Engineer: The target is a thermonuclease family protein from Bacillus cereus.

Target sequence: MDGDTIIVDNKGQEKKVRMLLLDTPESVKPNEAPMPYRKEASHYTKQLLEGKTVELVYDKGQKQDHYQRDLAYVFLNRKCVESEILREGLGVVRYVKEPNTTLYEDFKQAQEEEKKEKKGVWSKNGYVTQKGKETSYN

Starting nanobody, numbered sequentially: EVQLQASGGGLVQAGGSLRLSCAASRSLSSFITLGWYRQAPGKQRELVASITRIRSTNYPDSVKGRFAISRDNAENTVYLQMNSLKPEDTAVYYCNTIDSRLQEFWGQGTQVTVSS

Folding the sequences together gives this model.
């Protein structure tokens, strides 16, 4: 499990969920240095969601990717988990693909506010690049 | 600043129906979740309906099948349709919103009284 991908138990069956519109730093290879903030993002998501019951909310488009992961927004206690991750500066708005974009403007607004505060990934000069609707790590 | 104005409460006989309205001073599209809570005297406030911006809804078992939340973006209004009302539904009902920054906003309550 990394910061933007979780495993949930749905009535005894495991389901991999990839959070829509979100990209958190991740490990790339076992023998390479991990991306900055990877551990922080992974730990934050784990601490927030471990042992909790979440609601999966599917948008209007594709419901699974090619790796059989569900593509959904994740809600905990009526709060959008992607918003919580973005608010901590531990993820960026990425993978904006119509029509799975209903919350794009909301997440972009939240991201821009955390950018102004230079929180998390935004505190590291040159680490995050914005191009069009996409935000990525260098 | 967000203002939420709840209305539509009143006295109704058991088995009856009532529709609550919550008018928002800001576009409903600025909130990720909208909901209704209720609080009876001497009890804790409880969620009775929730709807996301994607229109996904959630209800506790105590009201599931009897209550329906909806939103009207053109009127900036959230509704709670309450059917098959029971005396146990007597409470002050509050609307609530949560935005993309996880800020919560609350309306003033509206009294619903269900007579036996």
């Amino acid at each position: 499990m990394d910061g933007d991908t979780i495993i949930v138990d749905n009535k005894g069956q495991e389901k991999k969920v990839r959070m829509l519109l979100l990209d958190t730093p991740e490990s790339v290879k076992p023998n390479e240095a991990p991306m900055p903030y990877r551990k922080e993002a992974s730990h934050y998501t784990k601490q927030l969601l471990e042992g909790k019951t979440v609601e999966l909310v599917y948008d209007k488009g594709q419901k699974q990717d090619h790796y059989q992961r569900d593509l959904a927004y994740v809600f905990l206690n009526r709060k959008c988990v992607e918003s919580e991750i973005l608010r901590e500066g531990l993820g960026v708005v990425r993978y904006v693909k119509e029509p799975n974009t209903t919350l794009y403007e909301d997440f972009k607004q939240a991201q821009e506010e955390e950018k102004k505060e230079k929180k998390g990934v935004w505190s590291k000069n040159g680490y995050v690049t914005q191009k069009g609707k996409e935000t990525s790590y260098n | 600043e967000v203002q939420l104005q709840a209305s539509g409460g009143g006295l109704v006989q058991a088995g009856g129906s009532l529709r609550l309205s919550c008018a928002a001073s800001r576009s409903l599209s600025s909130f990720i979740t909208l909901g209704w809570y209720r609080q009876a005297p001497g009890k804790q406030r409880e969620l009775v309906a929730s709807i996301t911006r994607i229109r996904s809804t959630n209800y506790p078992d105590s009201v599931k099948g009897r209550f329906a939340i909806s939103r009207d973006n053109a009127e900036n209004t959230v509704y709670l349709q309450m059917n098959s009302l029971k005396p146990e539904d007597t409470a002050v009902y509050y609307c609530n919103t949560i935005d993309s920054r996880l800020q919560e906003f609350w309306g003033q309550g509206t009294q619903v009284t269900v007579s036996s």

Analyst: All the structures and binding outcomes here are computed predictions, not measurements.

Engineer: What does I32T/S56K do in the first trial?

Analyst: It is predicted to weaken binding greatly, leaving no reliable pose. The binder's Ile32, in CDR1, rests against target Phe75, Cys80 and Asp106, while its Ser56, in CDR2, hydrogen-bonds to target Glu55. Threonine offers less hydrophobic surface and lysine needs more room, so either could be responsible.

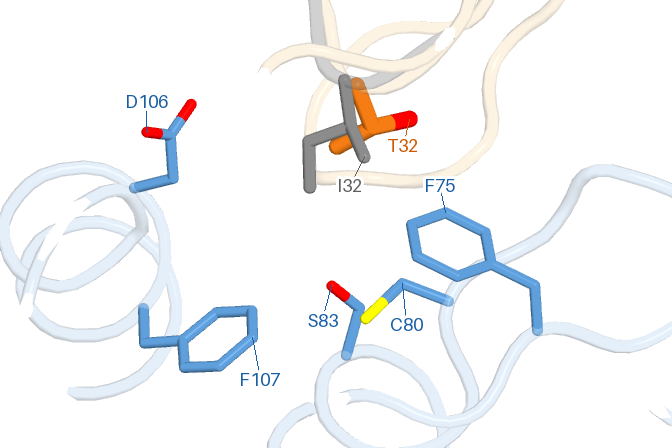
I32T overlaid on the baseline pose near target Phe75, Cys80 and Asp106, with the old side chain gray, the new orange and target residues blue. The close-ups each come from a single predicted structure, whose polar contacts are dashed; the text counts only contacts that most of the models share.

Engineer: What about N96H/L102I, both in CDR3?

Analyst: That is expected to hurt badly, and the complex becomes uncertain. In the baseline, Asn96 hydrogen-bonds to target Arg78, and Leu102 lies against target Lys79, Ser83 and Glu84. Histidine's ring may not reproduce the small amide's bond.

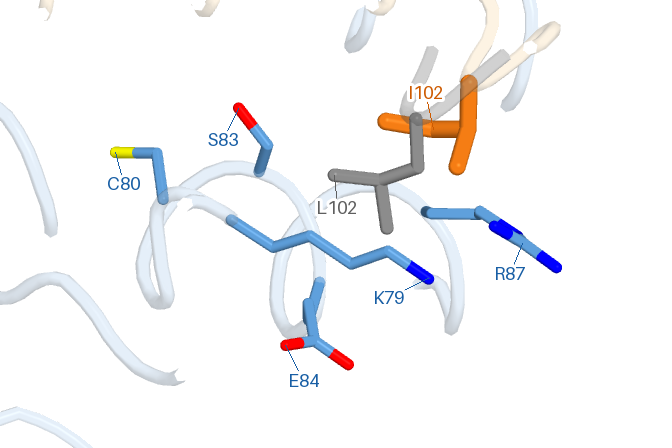
L102I overlaid on the baseline pose near target Lys79, Ser83 and Glu84.

Engineer: And I32E/R101L?

Analyst: Binding is predicted to weaken sharply, again without a dependable pose. Glutamate would bring a negative charge beside target Phe75 and the acidic Asp106, while leucine gives up the CDR3 salt bridge from Arg101 to target Glu113.

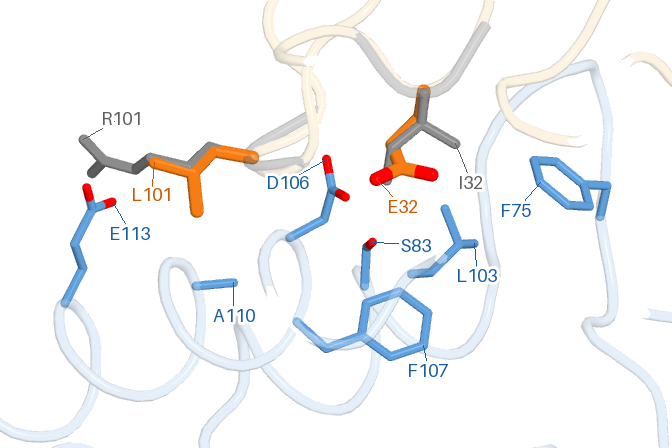
I32E/R101L overlaid on the baseline pose near target Phe75, Asp106 and Glu113.

Engineer: How does R101L/L102I fare?

Analyst: It is predicted to strengthen binding and becomes the baseline. Leu101 trades the salt bridge for packing against target Arg87 and Ala110, and its backbone hydrogen-bonds to Arg87. Ile102 keeps the same neighbors as leucine. Since these swaps work together, their earlier partners, N96H and I32E, look like the likelier causes of those losses.

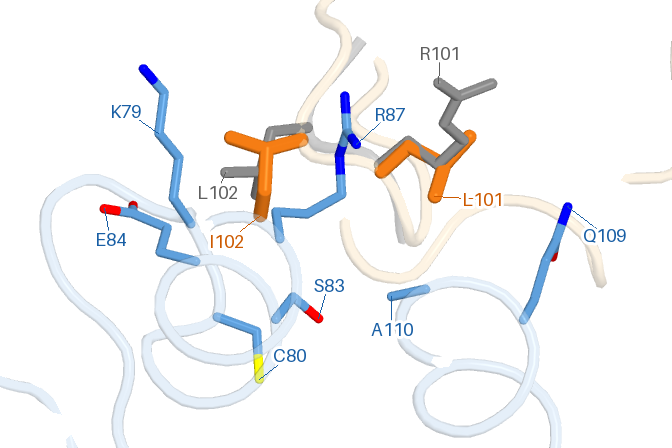
R101L/L102I beside target Lys79, Glu84, Arg87 and Ala110.

Engineer: What happens with R53N/I102S?

Analyst: The pair is expected to hurt. In CDR2, Arg53 makes a salt bridge with target Asp106 and a hydrogen bond to target Thr102's backbone; asparagine manages only a hydrogen bond to Asp106. The binder's Ser102 bonds to target Glu84 but stops packing against it and Ser83. The new bonds apparently cannot replace the lost charge and bulk.

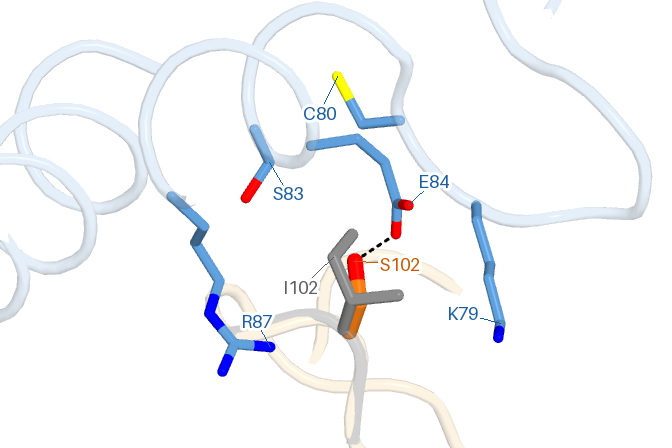
I102S beside target Lys79, Ser83 and Glu84.

Engineer: And T33V/S56E?

Analyst: Weaker binding is predicted. In CDR1, Val33 touches target Phe75 and Arg78 but lacks the hydroxyl for Thr33's bond to the Arg78 backbone. Glu56 replaces a hydrogen bond to target Glu55 with probable repulsion. The binder's Ser50 also loses its bond to Arg78.

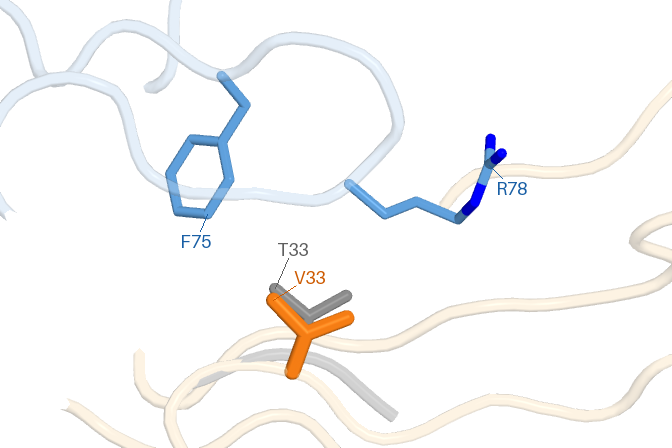
T33V beside target Phe75 and Arg78.

Engineer: What does N96W/I102Y do?

Analyst: It is expected to hurt severely, with no trustworthy pose. Tryptophan removes the amide that bonds to target Arg78, and tyrosine puts a ring against target Lys79, Ser83 and Glu84. Either aromatic may be too large.

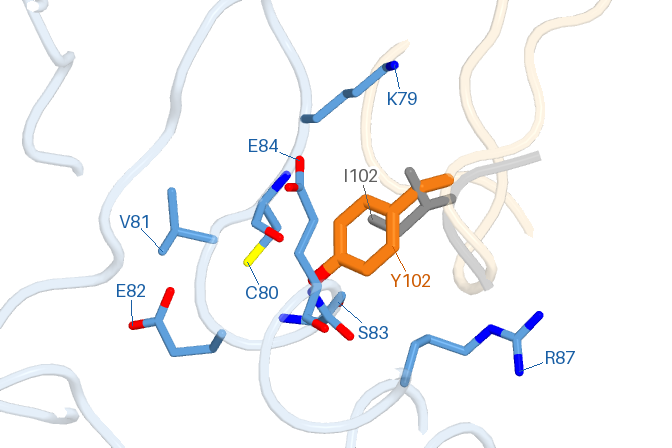
I102Y overlaid on the baseline pose near target Lys79, Ser83 and Glu84.

Engineer: How about I54T/E104S?

Analyst: These are predicted to weaken binding considerably, and the binder's placement is unresolved. Ile54, in CDR2, nestles among target Val57, Tyr73, Thr102 and Leu103, a largely hydrophobic patch that threonine probably fills poorly. Serine also forfeits the CDR3 salt bridge from Glu104 to target Lys79.

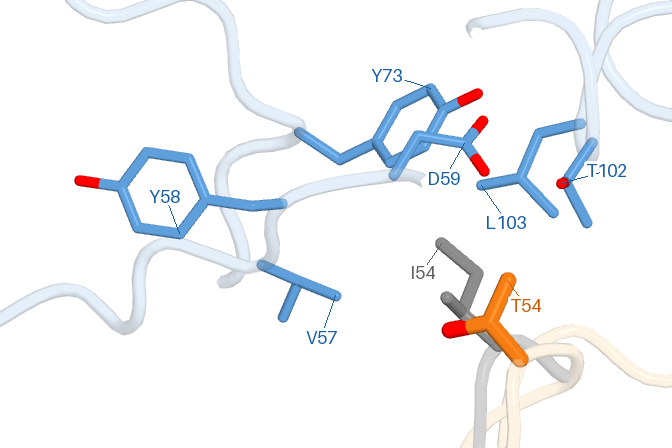
I54T overlaid on the baseline pose near target Val57, Tyr73 and Leu103.

Engineer: And L34M/I54L?

Analyst: This trial is expected to help, and both swaps carry forward. Leu54 keeps isoleucine's contacts and also reaches target Asp59. In CDR1, Leu34 only grazes target Arg78, whereas Met34 bonds to it through the binder's backbone. The binder's Arg53 also settles against target Leu103. A subtly better fit is plausible, though neither swap can take sole credit.

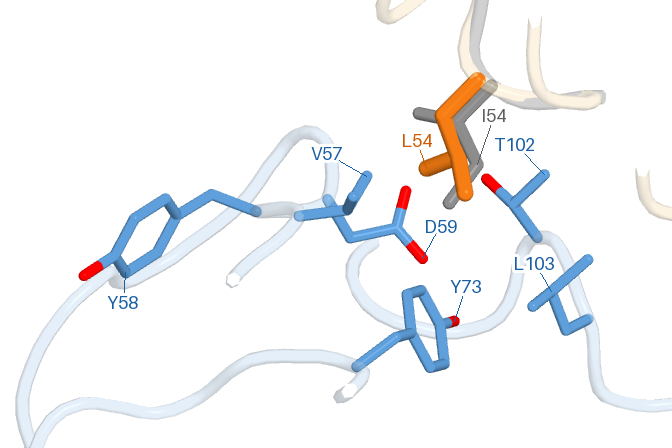
I54L among target Val57, Asp59, Tyr73 and Leu103.

Engineer: What about I32P/I102L?

Analyst: It is predicted to weaken binding greatly, and no convincing pose emerges. Leu102 simply restores the starting residue beside target Lys79, Ser83 and Glu84. Suspicion therefore falls on proline, which may distort CDR1 and lose Ile32's packing against target Phe75 and Cys80.

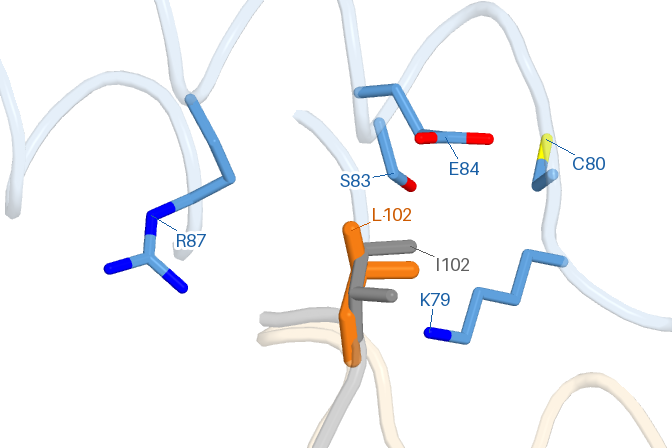
I102L beside target Lys79, Ser83 and Glu84.

Engineer: How does T33N/R53K do?

Analyst: Binding is predicted to strengthen, making this the baseline. Asn33 keeps the bond to target Arg78's backbone and adds one to its side chain, although the binder's Met34 and Ser50 lose their bonds to that arginine. Lys53 preserves the salt bridge with target Asp106 and the contact with Leu103. The amide's reach may matter, but the contacts do not fully explain the gain.

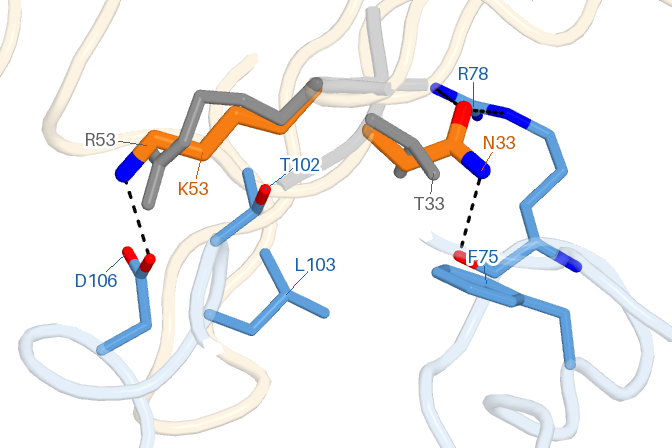
T33N/R53K beside target Arg78, Leu103 and Asp106.

Engineer: And I32S/L101T?

Analyst: Expect it to hurt a great deal. Ser32 only brushes target Phe75 and Asp106 and leaves Cys80. Thr101 keeps the backbone bond to target Arg87 but exchanges packing on Arg87, Gln109 and Ala110 for contact with Glu113. Both swaps shed hydrophobic surface, which probably explains the loss.

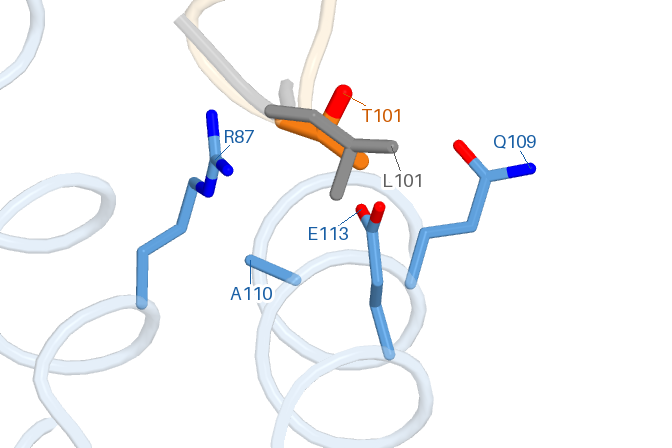
L101T beside target Arg87, Gln109, Ala110 and Glu113.

Engineer: What comes of T52I/I98L?

Analyst: It is predicted to weaken binding. In CDR2, Ile52 adds target Val57 to threonine's contact with Phe75, and in CDR3, Leu98 still touches target Arg78. However, the binder's Ser50 leaves Arg78 and its Glu104 loses the salt bridge with target Lys79, so the altered shapes may displace their neighbors.

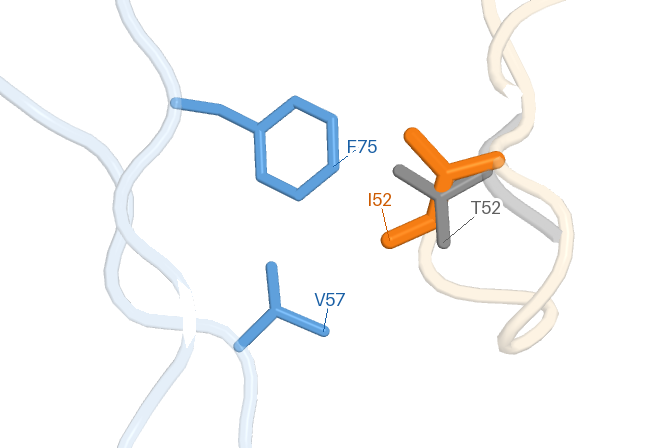
T52I beside target Val57 and Phe75.

Engineer: What about S29L/S100N?

Analyst: That is expected to hurt heavily, leaving the pose in doubt. Ser29, in CDR1, has only glancing contact with target Asp106. Ser100, in CDR3, lies against that aspartate and hydrogen-bonds to target Gln109. Either larger replacement could crowd the helix carrying them.

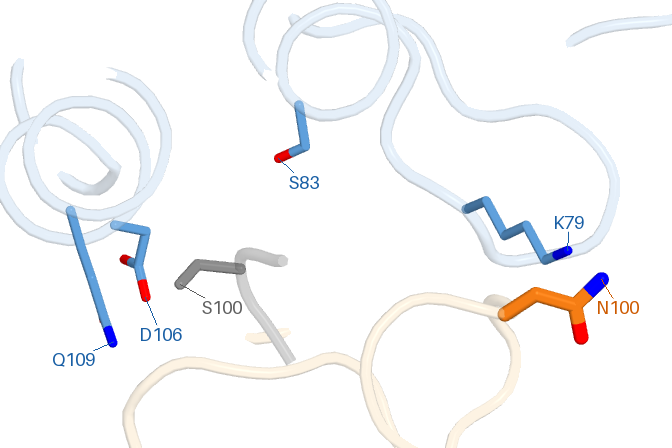
S100N overlaid on the baseline pose near target Asp106 and Gln109.

Engineer: And L54M/I98Q?

Analyst: Much weaker binding is predicted, in a shifted pose. Met54 leaves target Val57 and Tyr73 for Cys80, Asp106 and Phe107, keeping only Leu103. Gln98 abandons target Arg78 and barely reaches Lys60. The binder's Asn33 and Ser56 lose hydrogen bonds too, suggesting that one or both branched side chains help seat the nanobody.

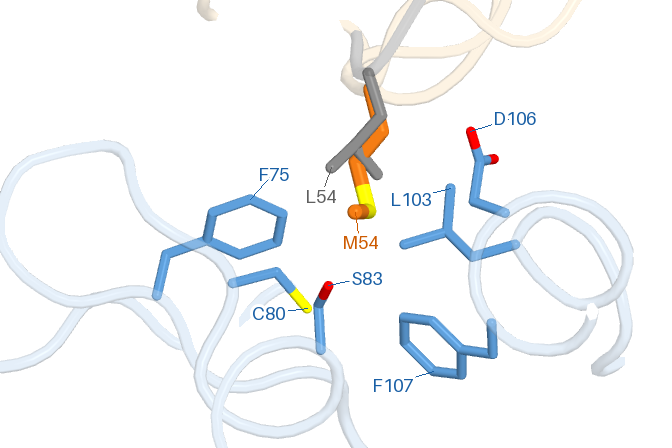
L54M near target Cys80, Leu103 and Phe107, with the old binder overlaid on the new pose.

Engineer: How does N33R/L54V fare?

Analyst: It is expected to hurt badly, with no well-defined complex. Arg33 would set a positive charge against target Arg78 in place of asparagine's hydrogen bonds. Valine may also be too short to fill the patch around target Val57 and Tyr73.

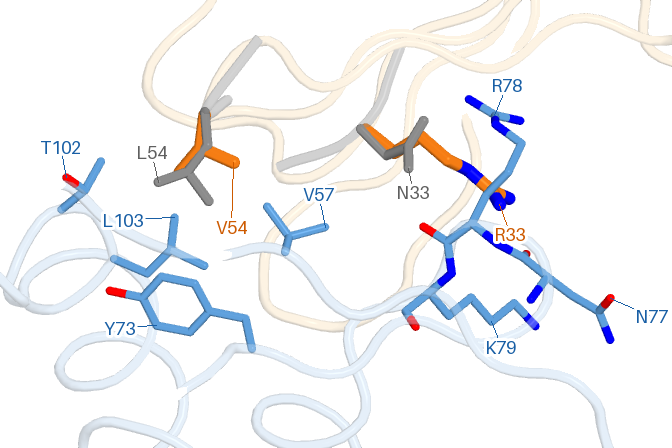
N33R/L54V overlaid on the baseline pose near target Val57, Tyr73 and Arg78.

Engineer: And K53D/I98D?

Analyst: These are predicted to weaken binding steeply, and no credible pose remains. Asp53 would turn the salt bridge with target Asp106 into repulsion. Asp98 could in principle pair with target Arg78, but it sacrifices isoleucine's packing there.

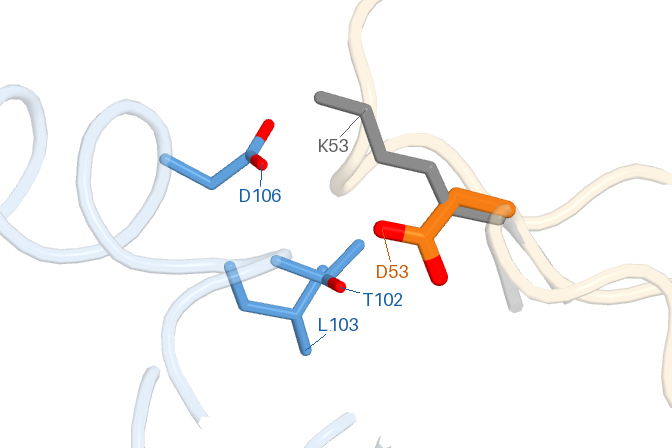
K53D overlaid on the baseline pose near target Leu103 and Asp106.

Engineer: What does S50H/T52I do?

Analyst: It is expected to hurt. His50, in CDR2, stays against target Arg78 and gains a hydrogen bond to target Glu55, but the binder's Asn58 loses its own bond to that glutamate. Ile52 touches target Phe75 as threonine does. The contacts leave the loss largely unexplained, though both trials containing T52I fall short.

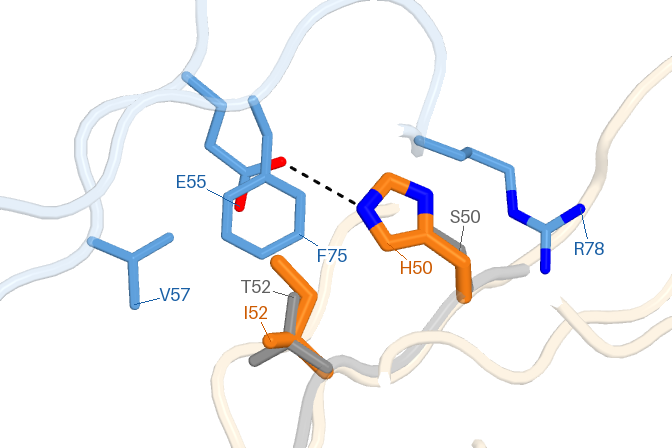
S50H/T52I beside target Glu55, Phe75 and Arg78.

Engineer: Which design comes out best overall?

Analyst: The one carrying T33N/L34M/R53K/I54L/R101L/L102I. It is predicted to bind far more strongly than the start, with a confidently modeled interface.

Final sequence: EVQLQASGGGLVQAGGSLRLSCAASRSLSSFINMGWYRQAPGKQRELVASITKLRSTNYPDSVKGRFAISRDNAENTVYLQMNSLKPEDTAVYYCNTIDSLIQEFWGQGTQVTVSS

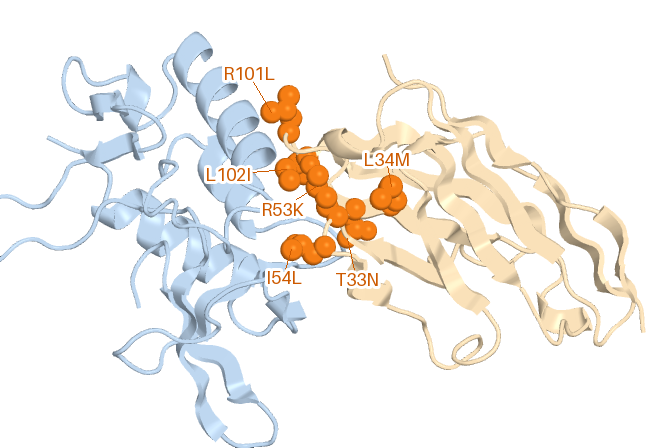
The final complex, target pale blue and binder pale orange, with side chains that differ from the start as orange spheres.

Engineer: So what does this target want from a binder?

Analyst: The predictions favor surrounding target Arg78 with hydrogen bonds from the binder's Asn33, Tyr37 and Asn96, and packing from its Leu47, Ser50 and Ile98. They favor branched hydrophobic side chains elsewhere: Ile32 against target Phe75 and Cys80, Leu54 against target Val57, Tyr73 and Leu103, Leu101 against target Arg87 and Ala110, and Ile102 against target Lys79, Ser83 and Glu84.

They also favor a positive charge at binder position 53 for target Asp106, a negative one at 104 for target Lys79, and small hydroxyl groups at 56 and 100 for target Glu55 and Gln109.

Because the swaps come in pairs, individual blame is tentative. Still, the predictions argue against shrinking the hydrophobic anchors or making them polar, putting rings at binder position 96, and placing like charges beside target Glu55, Arg78 or Asp106.